Client: The target is the gammaproteobacterial phospholipid-binding protein MlaC: MMFSFFIAVMSLFQTVNAQEDPVSVIKNTSDQLFKTLKEQKTVLKKDPNKVYGIVENILVPRFDFGTISQWVMGRSWRTATPAQRDEFTAEFKRLLINTYAGVLLDYSDEKLNVLPLPPNAAKGDEVTVRSEIISKDRPPIAINYSMIKANNRWMVYDVSVEGVSIVANYRSEIRELVSRNGIDGMIKVIKSKNK

The starting nanobody is: QVQLQESGGGLVQAGESLRLSCAASGGTFSNNGVGWFRQAPGKEREFVASISSSLGTTYAMDFVKGRFTISRDNSKNTLYLQMNSLKPEDTAVYYCAADVLPGEIRSNSRSAYWGQGTQVTVSS

Folding the sequences together gives this model.
């Protein structure tokens, strides 16, 4: 009977850990994505639905689209119904994937250089991971990831390209569309871009 | 590689209108931030107007507000600048530009590419 008690006590001291640090999240996700896209590039250039599926399966799990949608809608999020919130989140995710999938495919042969963090930068629950796309034929393109740690996972909630936040730009455009057309009208504009 | 070609420039009198066109070849630019810039003699190139690739919102600088209208026709792969109530100060070479990345075009973007330009001359 002593062995059963000892086994139970030993189980209580096991730690459950191995969280990818924020730099590793970006590097490993981009390596997986670009490898997958590059291996099938010729076929994928003729099949946008397959590119969409690959991006959705590899990238989307690392993005906090709930937080992104709240941020992009701004004040309109609070007045939106649950149905409007769900529809916006689904259509906005689709819009972002449709917008960037081709670019990701086209850049899949380029090198992504993910920069190390400054000392102590990841001590809190938010960090910016800096990177650049390096090409022989053009100047480097800066891409930075705003990340938040929630539930012991680092998730992306904004991307900036050449110093310009994608979320901030969409927030500005969404605010204008809601002002002119209401929330449903704004969602209709997004749906038409997705069609 | 997408290439841009401007057309529609020329000599006009103050108060008249011109419509500039920018045709893309070698691909489409429907998913690209696009815009118009201009450069007067002896001056730096300056931003005039843009249309975003994301939700299609337009922006024009205050010095052309109400006079210039940017638009695009994705079926013709063409960007337009309607220039009304032209002034001698509008005399410049007009360039269209596109960013290889989606979103809005920026004057200092390293990912932007340019047409060769079209001359607009406005006499008093």
């Amino acid at each position: 009977m002593m062995f059963s008690f000892f086994i139970a006590v030993m189980s209580l001291f096991q730690t459950v850990n191995a969280q990818e640090d924020p730099v590793s999240v970006i590097k490993n996700t981009s390596d997986q994505l670009f490898k997958t896209l590059k291996e099938q590039k010729t076929v994928l250039k003729k099949d946008p639905n397959k590119v969409y599926g690959i991006v959705e399966n590899i990238l989307v799990p690392r993005f906090d689209f709930g937080t992104i949608s709240q941020w992009v809608m701004g004040r309109s999020w609070r007045t939106a119904t649950p149905a409007q919130r769900d529809e916006f989140t689904a259509e906005f995710k689709r819009l972002l994937i449709n917008t960037y999938a081709g670019v990701l495919l086209d850049y899949s042969d380029e090198k992504l250089n993910v920069l190390p963090l400054p000392p102590n930068a990841a001590k809190g629950d938010e960090v910016t991971v800096r990177s650049e796309i390096i090409s022989k034929d053009r100047p480097p393109i800066a891409i930075n990831y705003s990340m938040i740690k929630a539930n012991n996972r680092w998730m992306v909630y904004d991307v900036s390209v050449e110093g310009v936040s994608i979320v901030a730009n969409y927030r500005s455009e969404i605010r204008e569309l809601v002002s002119r057309n209401g929330i449903d009208g704004m969602i209709k504009v997004i749906k038409s871009k997705n069609k | 590689q997408v290439q841009l070609q401007e057309s529609g420039g020329g000599l006009v009198q103050a108060g008249e209108s011109l419509r500039l066109s920018c045709a893309a070849s070698g691909g489409t630019f429907s998913n690209n931030g696009v815009g118009w810039f201009r450069q007067a003699p002896g001056k730096e190139r300056e931003f005039v107007a843009s249309i975003s690739s994301s939700l299609g919102t337009t922006y024009a600088m205050d010095f052309v507000k109400g006079r210039f209208t940017i638009s695009r026709d994705n079926s013709k792969n063409t960007l337009y600048l309607q220039m009304n109530s032209l002034k001698p100060e509008d005399t410049a070479v007009y360039y269209c530009a596109a960013d290889v990345l989606p979103g809005e075009i920026r004057s200092n973007s390293r990912s932007a590419y340019w047409g060769q330009g079209t001359q607009v001359t406005v006499s008093s």

Consultant: All structures and binding effects discussed here are computed predictions, not experimental measurements.

Client: Numbering sequentially along each chain, what about serine in place of Asn31 in the nanobody's CDR1, with leucine in place of Val100 and glycine in place of Pro102 in CDR3?

Consultant: The modelled interface improves, making this mutant the parent. The starting nanobody has no reliable placement. Now Leu100 rests against target Tyr107, while Ser31 grazes target Thr99 and Val103, and Gly102 grazes target Tyr100. No single mutation can be credited.

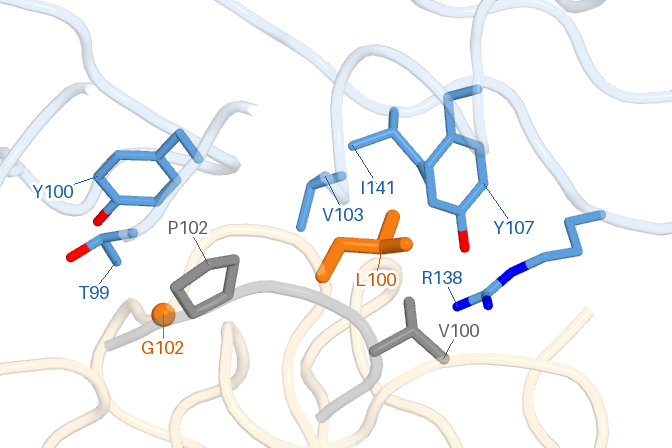
Leucine 100 and glycine 102 near target Tyr100 and Tyr107, with old side chains gray, new ones orange and target residues blue. Dashes in these pictures mark polar contacts in a single prediction; the text goes by what most predictions agree on, which may be fewer bonds.

Client: And threonine in place of Ser52 in CDR2, with arginine in place of Gly103 in CDR3?

Consultant: This pair is expected to enhance affinity and is carried forward. Thr52 keeps serine's hydrogen bond to target Glu173 and adds packing, plausibly through its methyl group. Where glycine only brushes target Asn169, arginine reaches target Ser172 with a hydrogen bond. CDR1 also gains bonds to target Thr99 and Asp106.

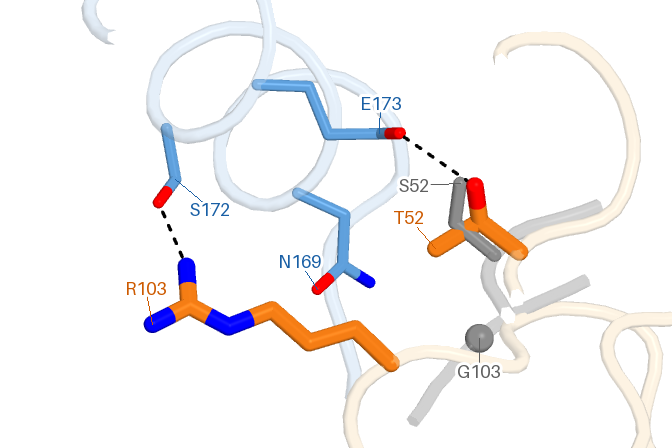
Threonine 52 and arginine 103 with target Asn169, Ser172 and Glu173.

Client: Histidine in place of Leu101 and phenylalanine in place of Arg110, both in CDR3?

Consultant: The modelled interface deteriorates sharply, leaving no dependable pose. In the parent, Leu101 sits against target Val161, Val164 and Ile166, and Arg110 contacts target Arg138, Pro139 and Glu162. Polar histidine may suit that greasy patch poorly, but either mutation could be responsible.

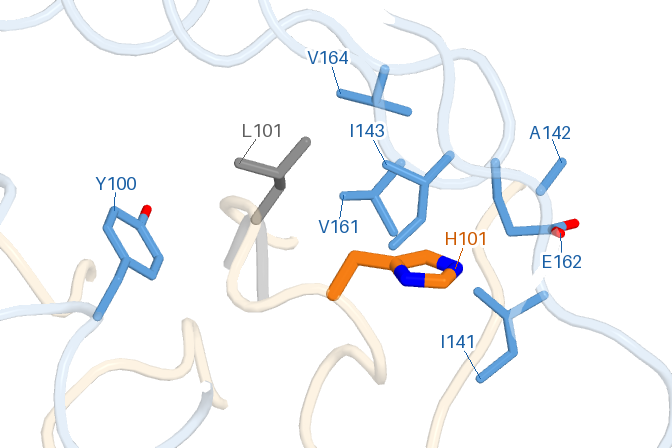
Histidine 101 overlaid on the parent's pose, near target Val161 and Val164.

Client: What about alanine in place of Ser111 in CDR3?

Consultant: It is expected to reduce affinity greatly. Serine lies against target Ile141, whereas alanine makes no lasting contact. CDR1 and CDR2 contacts also rearrange, without clearly explaining so large a loss.

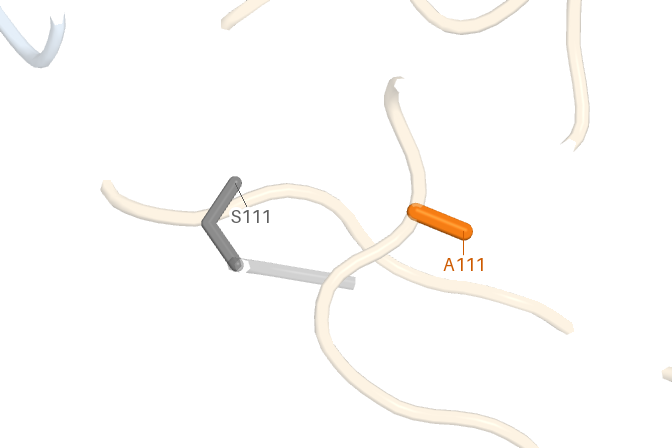
Alanine in place of Ser111, with no target residue near enough to draw.

Client: Proline in place of Leu101?

Consultant: The modelled interface improves greatly, giving a new parent. The pose shifts, and residue 101 leaves target Val161, Val164 and Ile166 for target Val103. Ser54 gains a hydrogen bond to target Glu173, and Ser30 takes over Ser31's bond to target Thr99. Those exchanges also occur in the alanine 111 mutant, so proline's stiffening of the loop seems a likelier explanation.

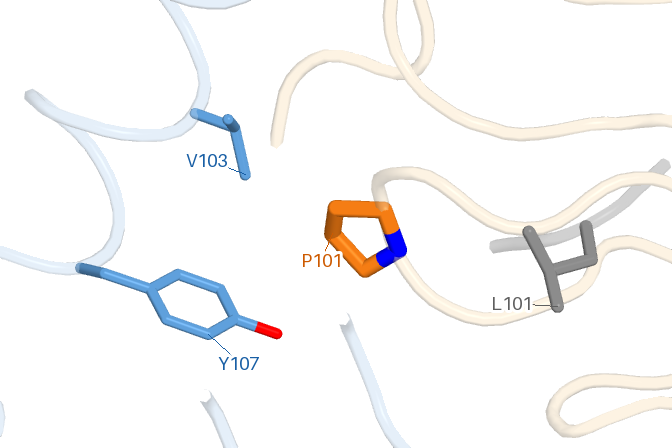
Proline in place of Leu101, with target Val103 and Tyr107.

Client: Glutamate in place of Ser31, plus alanine in place of Tyr113 in CDR3?

Consultant: Predicted affinity falls steeply. Residue 31 trades target Thr99 and Tyr100 for Val103, and alanine cannot keep tyrosine's hydrogen bond to target Arg138. Binder Thr28 and Ser30 lose contacts too, suggesting that CDR1 is unsettled.

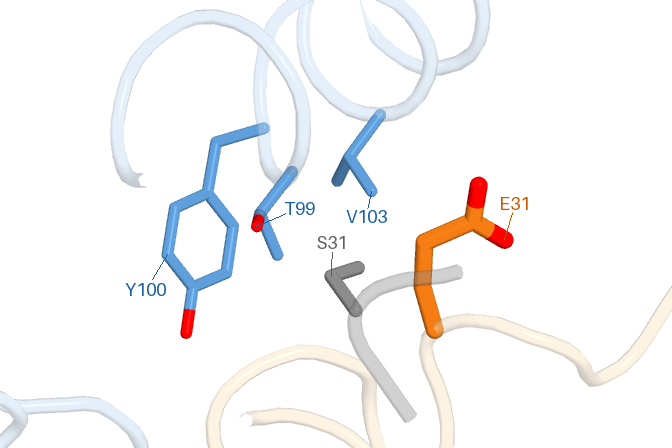
Glutamate 31 with target Thr99, Tyr100 and Val103.

Client: Aspartate in place of Ser31, arginine in place of Gly102 and phenylalanine in place of Tyr113?

Consultant: The modelled interface deteriorates severely, with no trustworthy placement. The parent's Ser31 packing, Gly102 backbone bond to target Asn169 and Tyr113 bond to target Arg138 are all at stake, so the cause is unresolved.

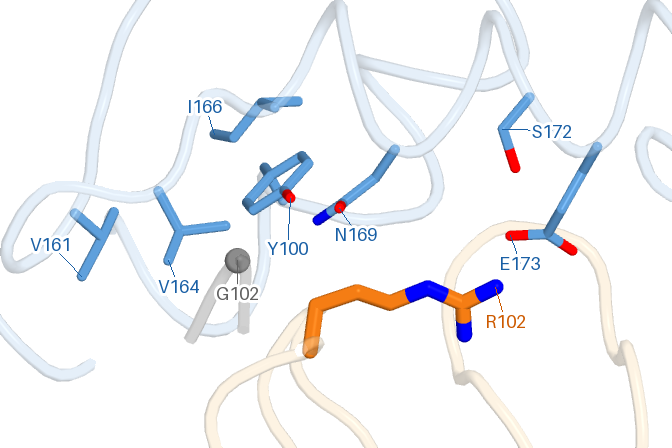
Arginine 102 overlaid on the parent's pose, near target Ile166 and Asn169.

Client: How about isoleucine in place of Thr57 in CDR2, with arginine in place of both Gly102 and Tyr113?

Consultant: These are expected to reduce affinity greatly, and the nanobody sits differently. Isoleucine meets target Glu173, Glu176 and Leu177 but lacks threonine's hydroxyl for bonding to Glu173. Arg102 still bonds to target Asn169, while Arg113 loses target Arg138, perhaps through charge repulsion.

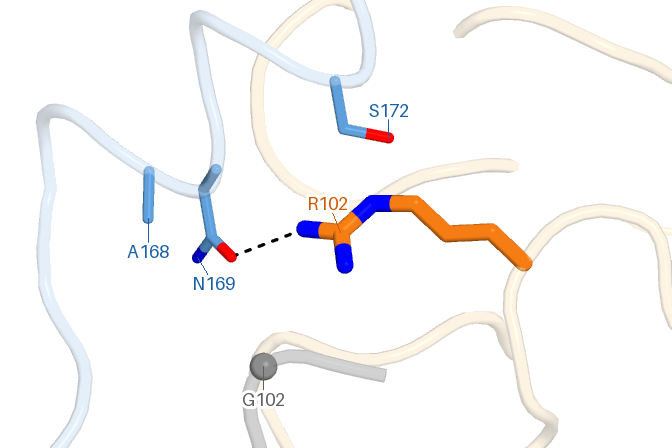
Arginine 102 in the mutant's pose, with target Ala168, Asn169 and Ser172.

Client: Arginine in place of Gly56 in CDR2 and histidine in place of Tyr113?

Consultant: The modelled interface deteriorates. Arginine hydrogen-bonds to the backbone of target Lys193, a residue glycine merely skims. However, residue 113 loses its bond to target Arg138 and Ser30 its bond to target Thr99, which may outweigh the gains.

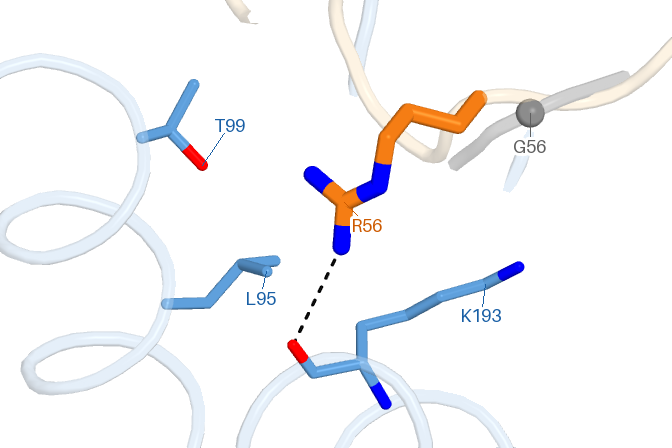
Arginine 56 with target Leu95, Thr99 and Lys193.

Client: Within CDR2, proline in place of Thr52 and tyrosine in place of Leu55?

Consultant: Expected affinity drops sharply, and no reliable pose emerges. Proline removes the hydroxyl available to target Glu173, and tyrosine may be too bulky for leucine's seat among target Tyr170, Glu173, Ile174 and Lys193.

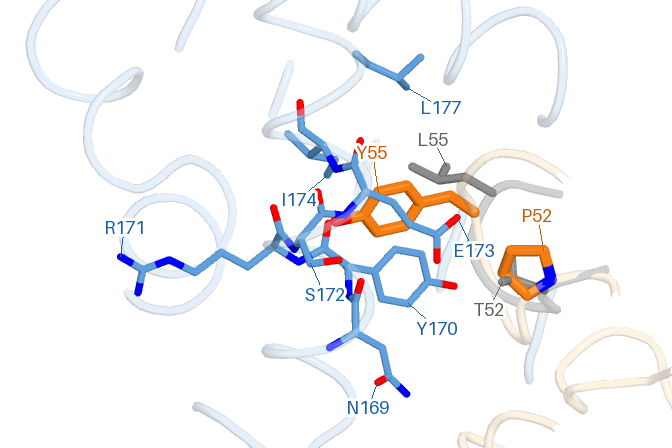
Proline 52 and tyrosine 55 overlaid on the parent's pose, near target Tyr170, Glu173 and Ile174.

Client: Glycine in place of Ser54, in the same loop?

Consultant: The modelled interface improves, and this becomes the parent. Serine's hydrogen bond to target Glu173 and packing against Tyr170 give way to glancing contacts, but Leu55 gains target Leu95 and Ser31 gains target Val103. Glycine's small size or flexibility may let these residues settle closer.

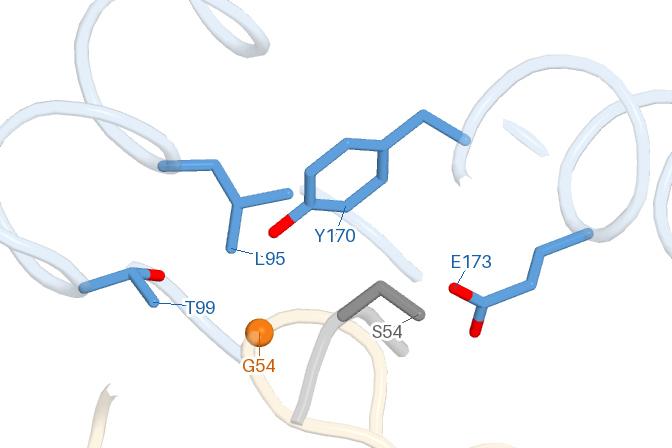
Glycine 54 with target Leu95, Thr99, Tyr170 and Glu173.

Client: Asparagine in place of Gly27 in CDR1, with tryptophan in place of Gly102?

Consultant: The pair is expected to reduce affinity greatly. Both glycines make only faint contact, whereas asparagine meets target Asp106 and tryptophan lies against target Tyr100, Val159, Val161 and Ile166. Yet binder Thr28, Ser30 and Arg103 lose contacts, so the added bulk may displace them.

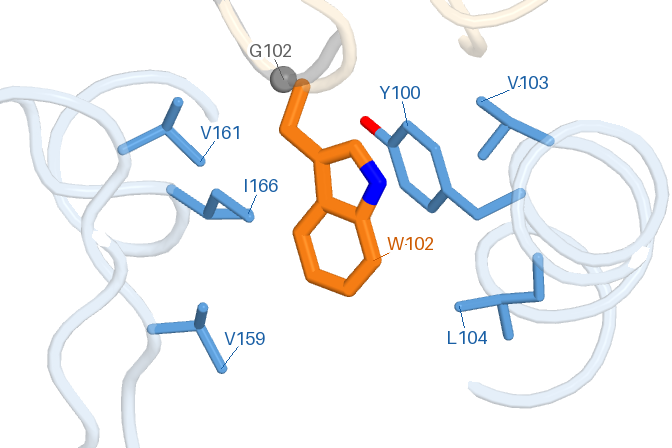
Tryptophan 102 with target Tyr100, Val159, Val161 and Ile166.

Client: What does glutamate in place of Ser31 do alone?

Consultant: The modelled interface deteriorates markedly. Of serine's target partners, Thr99, Tyr100 and Val103, glutamate keeps only Val103, and binder Thr28 and Ser30 again lose contacts. A long, charged side chain apparently fits poorly against this helix.

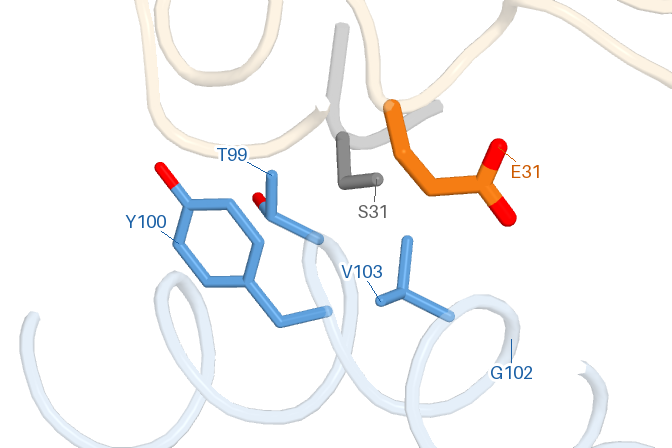
Glutamate 31 beside target Thr99, Tyr100, Gly102 and Val103.

Client: Tyrosine in place of Asn32 in CDR1 and alanine in place of Ser53 in CDR2?

Consultant: Together they are expected to enhance affinity, and both join the parent. Asparagine has no stable partner, while tyrosine leans on target Val103, a reasonable match for an aromatic ring. Alanine, like serine, only skims target Thr99 and Tyr170. Pro101 gains target Tyr100, and Ser31 reclaims the bond to target Thr99 from Ser30. The mutations' contributions cannot be separated.

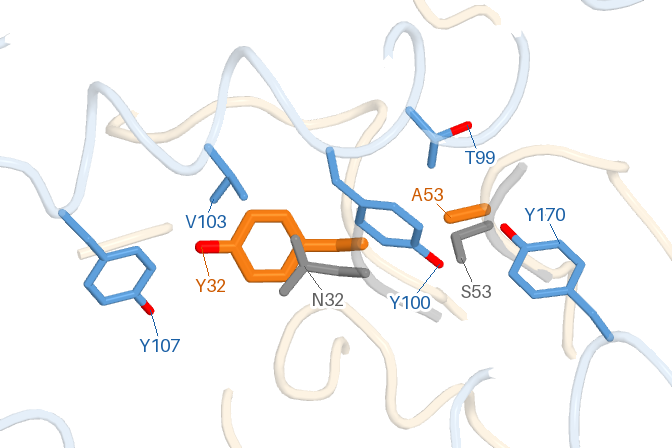
Tyrosine 32 and alanine 53 with target Thr99, Val103 and Tyr170.

Client: Aspartate in place of Gly27 and phenylalanine in place of Leu55?

Consultant: Predicted affinity declines. Phenylalanine retains leucine's partners and adds target Phe92 and Lys193. Aspartate, unlike glycine, brings a negative charge beside target Asp106, and Thr28 loses target Val103. Repulsion is a plausible cause, though phenylalanine is not cleared.

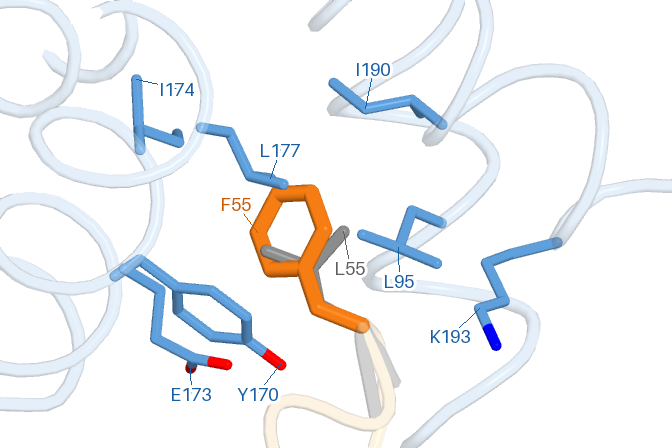
Phenylalanine 55 with target Leu95, Tyr170, Ile174, Leu177 and Ile190.

Client: In CDR3, alanine in place of Gly102, leucine in place of Ala112 and proline in place of Tyr113?

Consultant: The modelled interface deteriorates badly, with no credible pose. In the parent, Gly102 bonds through its backbone to target Asn169, Ala112 has no steady partner, and Tyr113 just grazes target Tyr107 and Arg138. A distorted loop is one possible explanation.

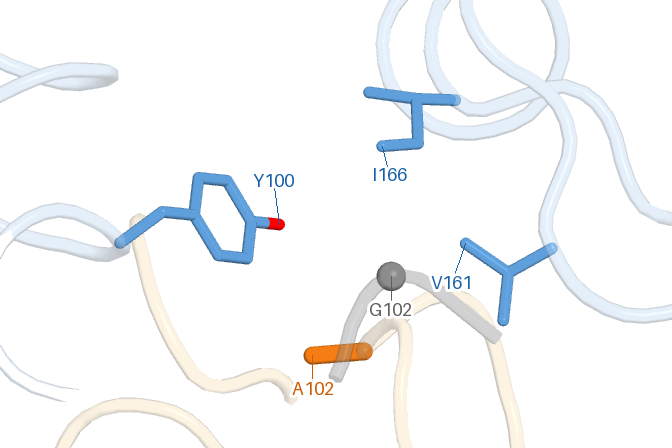
Alanine 102 overlaid on the parent's pose, near target Tyr100, Val161 and Ile166.

Client: Glutamine in place of Leu100?

Consultant: Expected affinity is essentially unchanged, so leucine stays. Glutamine keeps contact with target Ile141 and Val161, gives up Glu162 and hydrogen-bonds to Tyr107. Arg110 gains a salt bridge to target Glu162, while Arg103 loses its bond to target Asn169. These changes seem to cancel.

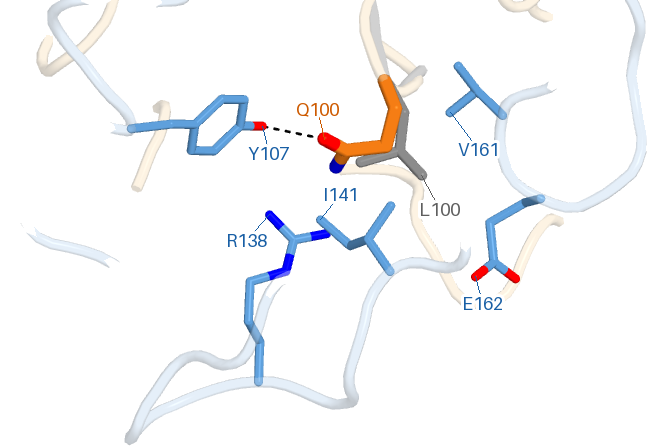
Glutamine 100 with target Tyr107, Ile141, Val161 and Glu162.

Client: Valine in place of Ser31, glutamine in place of Gly54 and leucine in place of Arg103?

Consultant: This mutant is expected to reduce affinity greatly. Valine lies against target Thr99, Tyr100 and Val103, glutamine against target Tyr170, and leucine against target Val161 and Val164. But the hydrogen bonds from Ser31 to target Thr99 and from Arg103 to target Glu162 and Asn169 vanish, as does some packing elsewhere. The new contacts apparently cannot compensate.

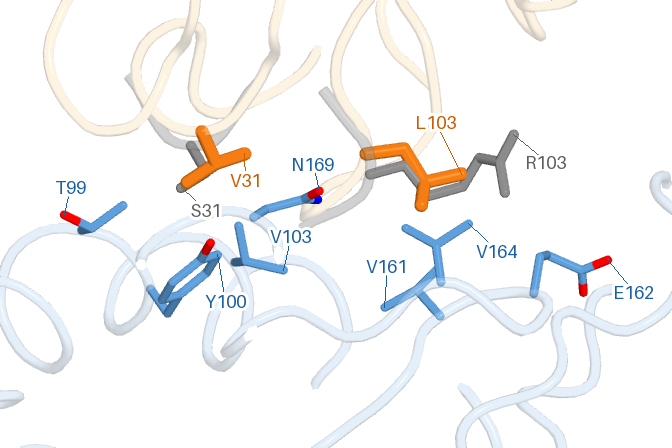
Valine 31 and leucine 103 with target Thr99, Val103, Val161 and Val164.

Client: Which design is best overall?

Consultant: The parent carrying Ser31, Tyr32, Thr52, Ala53, Gly54, Leu100, Pro101, Gly102 and Arg103. Its modelled interface is confident and far better than the start's: QVQLQESGGGLVQAGESLRLSCAASGGTFSSYGVGWFRQAPGKEREFVASITAGLGTTYAMDFVKGRFTISRDNSKNTLYLQMNSLKPEDTAVYYCAADLPGREIRSNSRSAYWGQGTQVTVSS

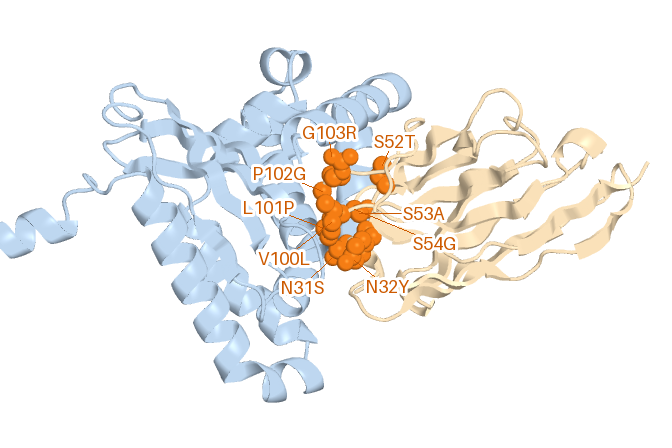
The final complex, with the target pale blue, the binder pale orange and mutated side chains as orange spheres.

Client: What does this target want from a binder?

Consultant: The predictions favor hydrophobic packing bordered by hydrogen bonds. In CDR1, that means small hydroxyl residues, Thr28 bonding to target Asp106 and Ser31 to the backbone of target Thr99, with Tyr32 covering target Val103. In CDR2, Thr52 and Thr57 bond to target Glu173, while Leu55, next to a compact Gly54, nestles among target Leu95, Tyr170, Ile174, Leu177 and Ile190.

In CDR3, they favor leucine or glutamine at 100 against target Ile141 and Val161, proline at 101 against target Tyr100 and Val103, glycine at 102 bonding to target Asn169, and arginine at 103 reaching the backbone of target Glu162.

They disfavor glutamate at binder position 31 and alanine at 111. Less certainly, since these mutations come in combinations, they argue against replacing binder Gly102 or Tyr113, removing the hydroxyls that face target Glu173, or placing an acid beside target Asp106.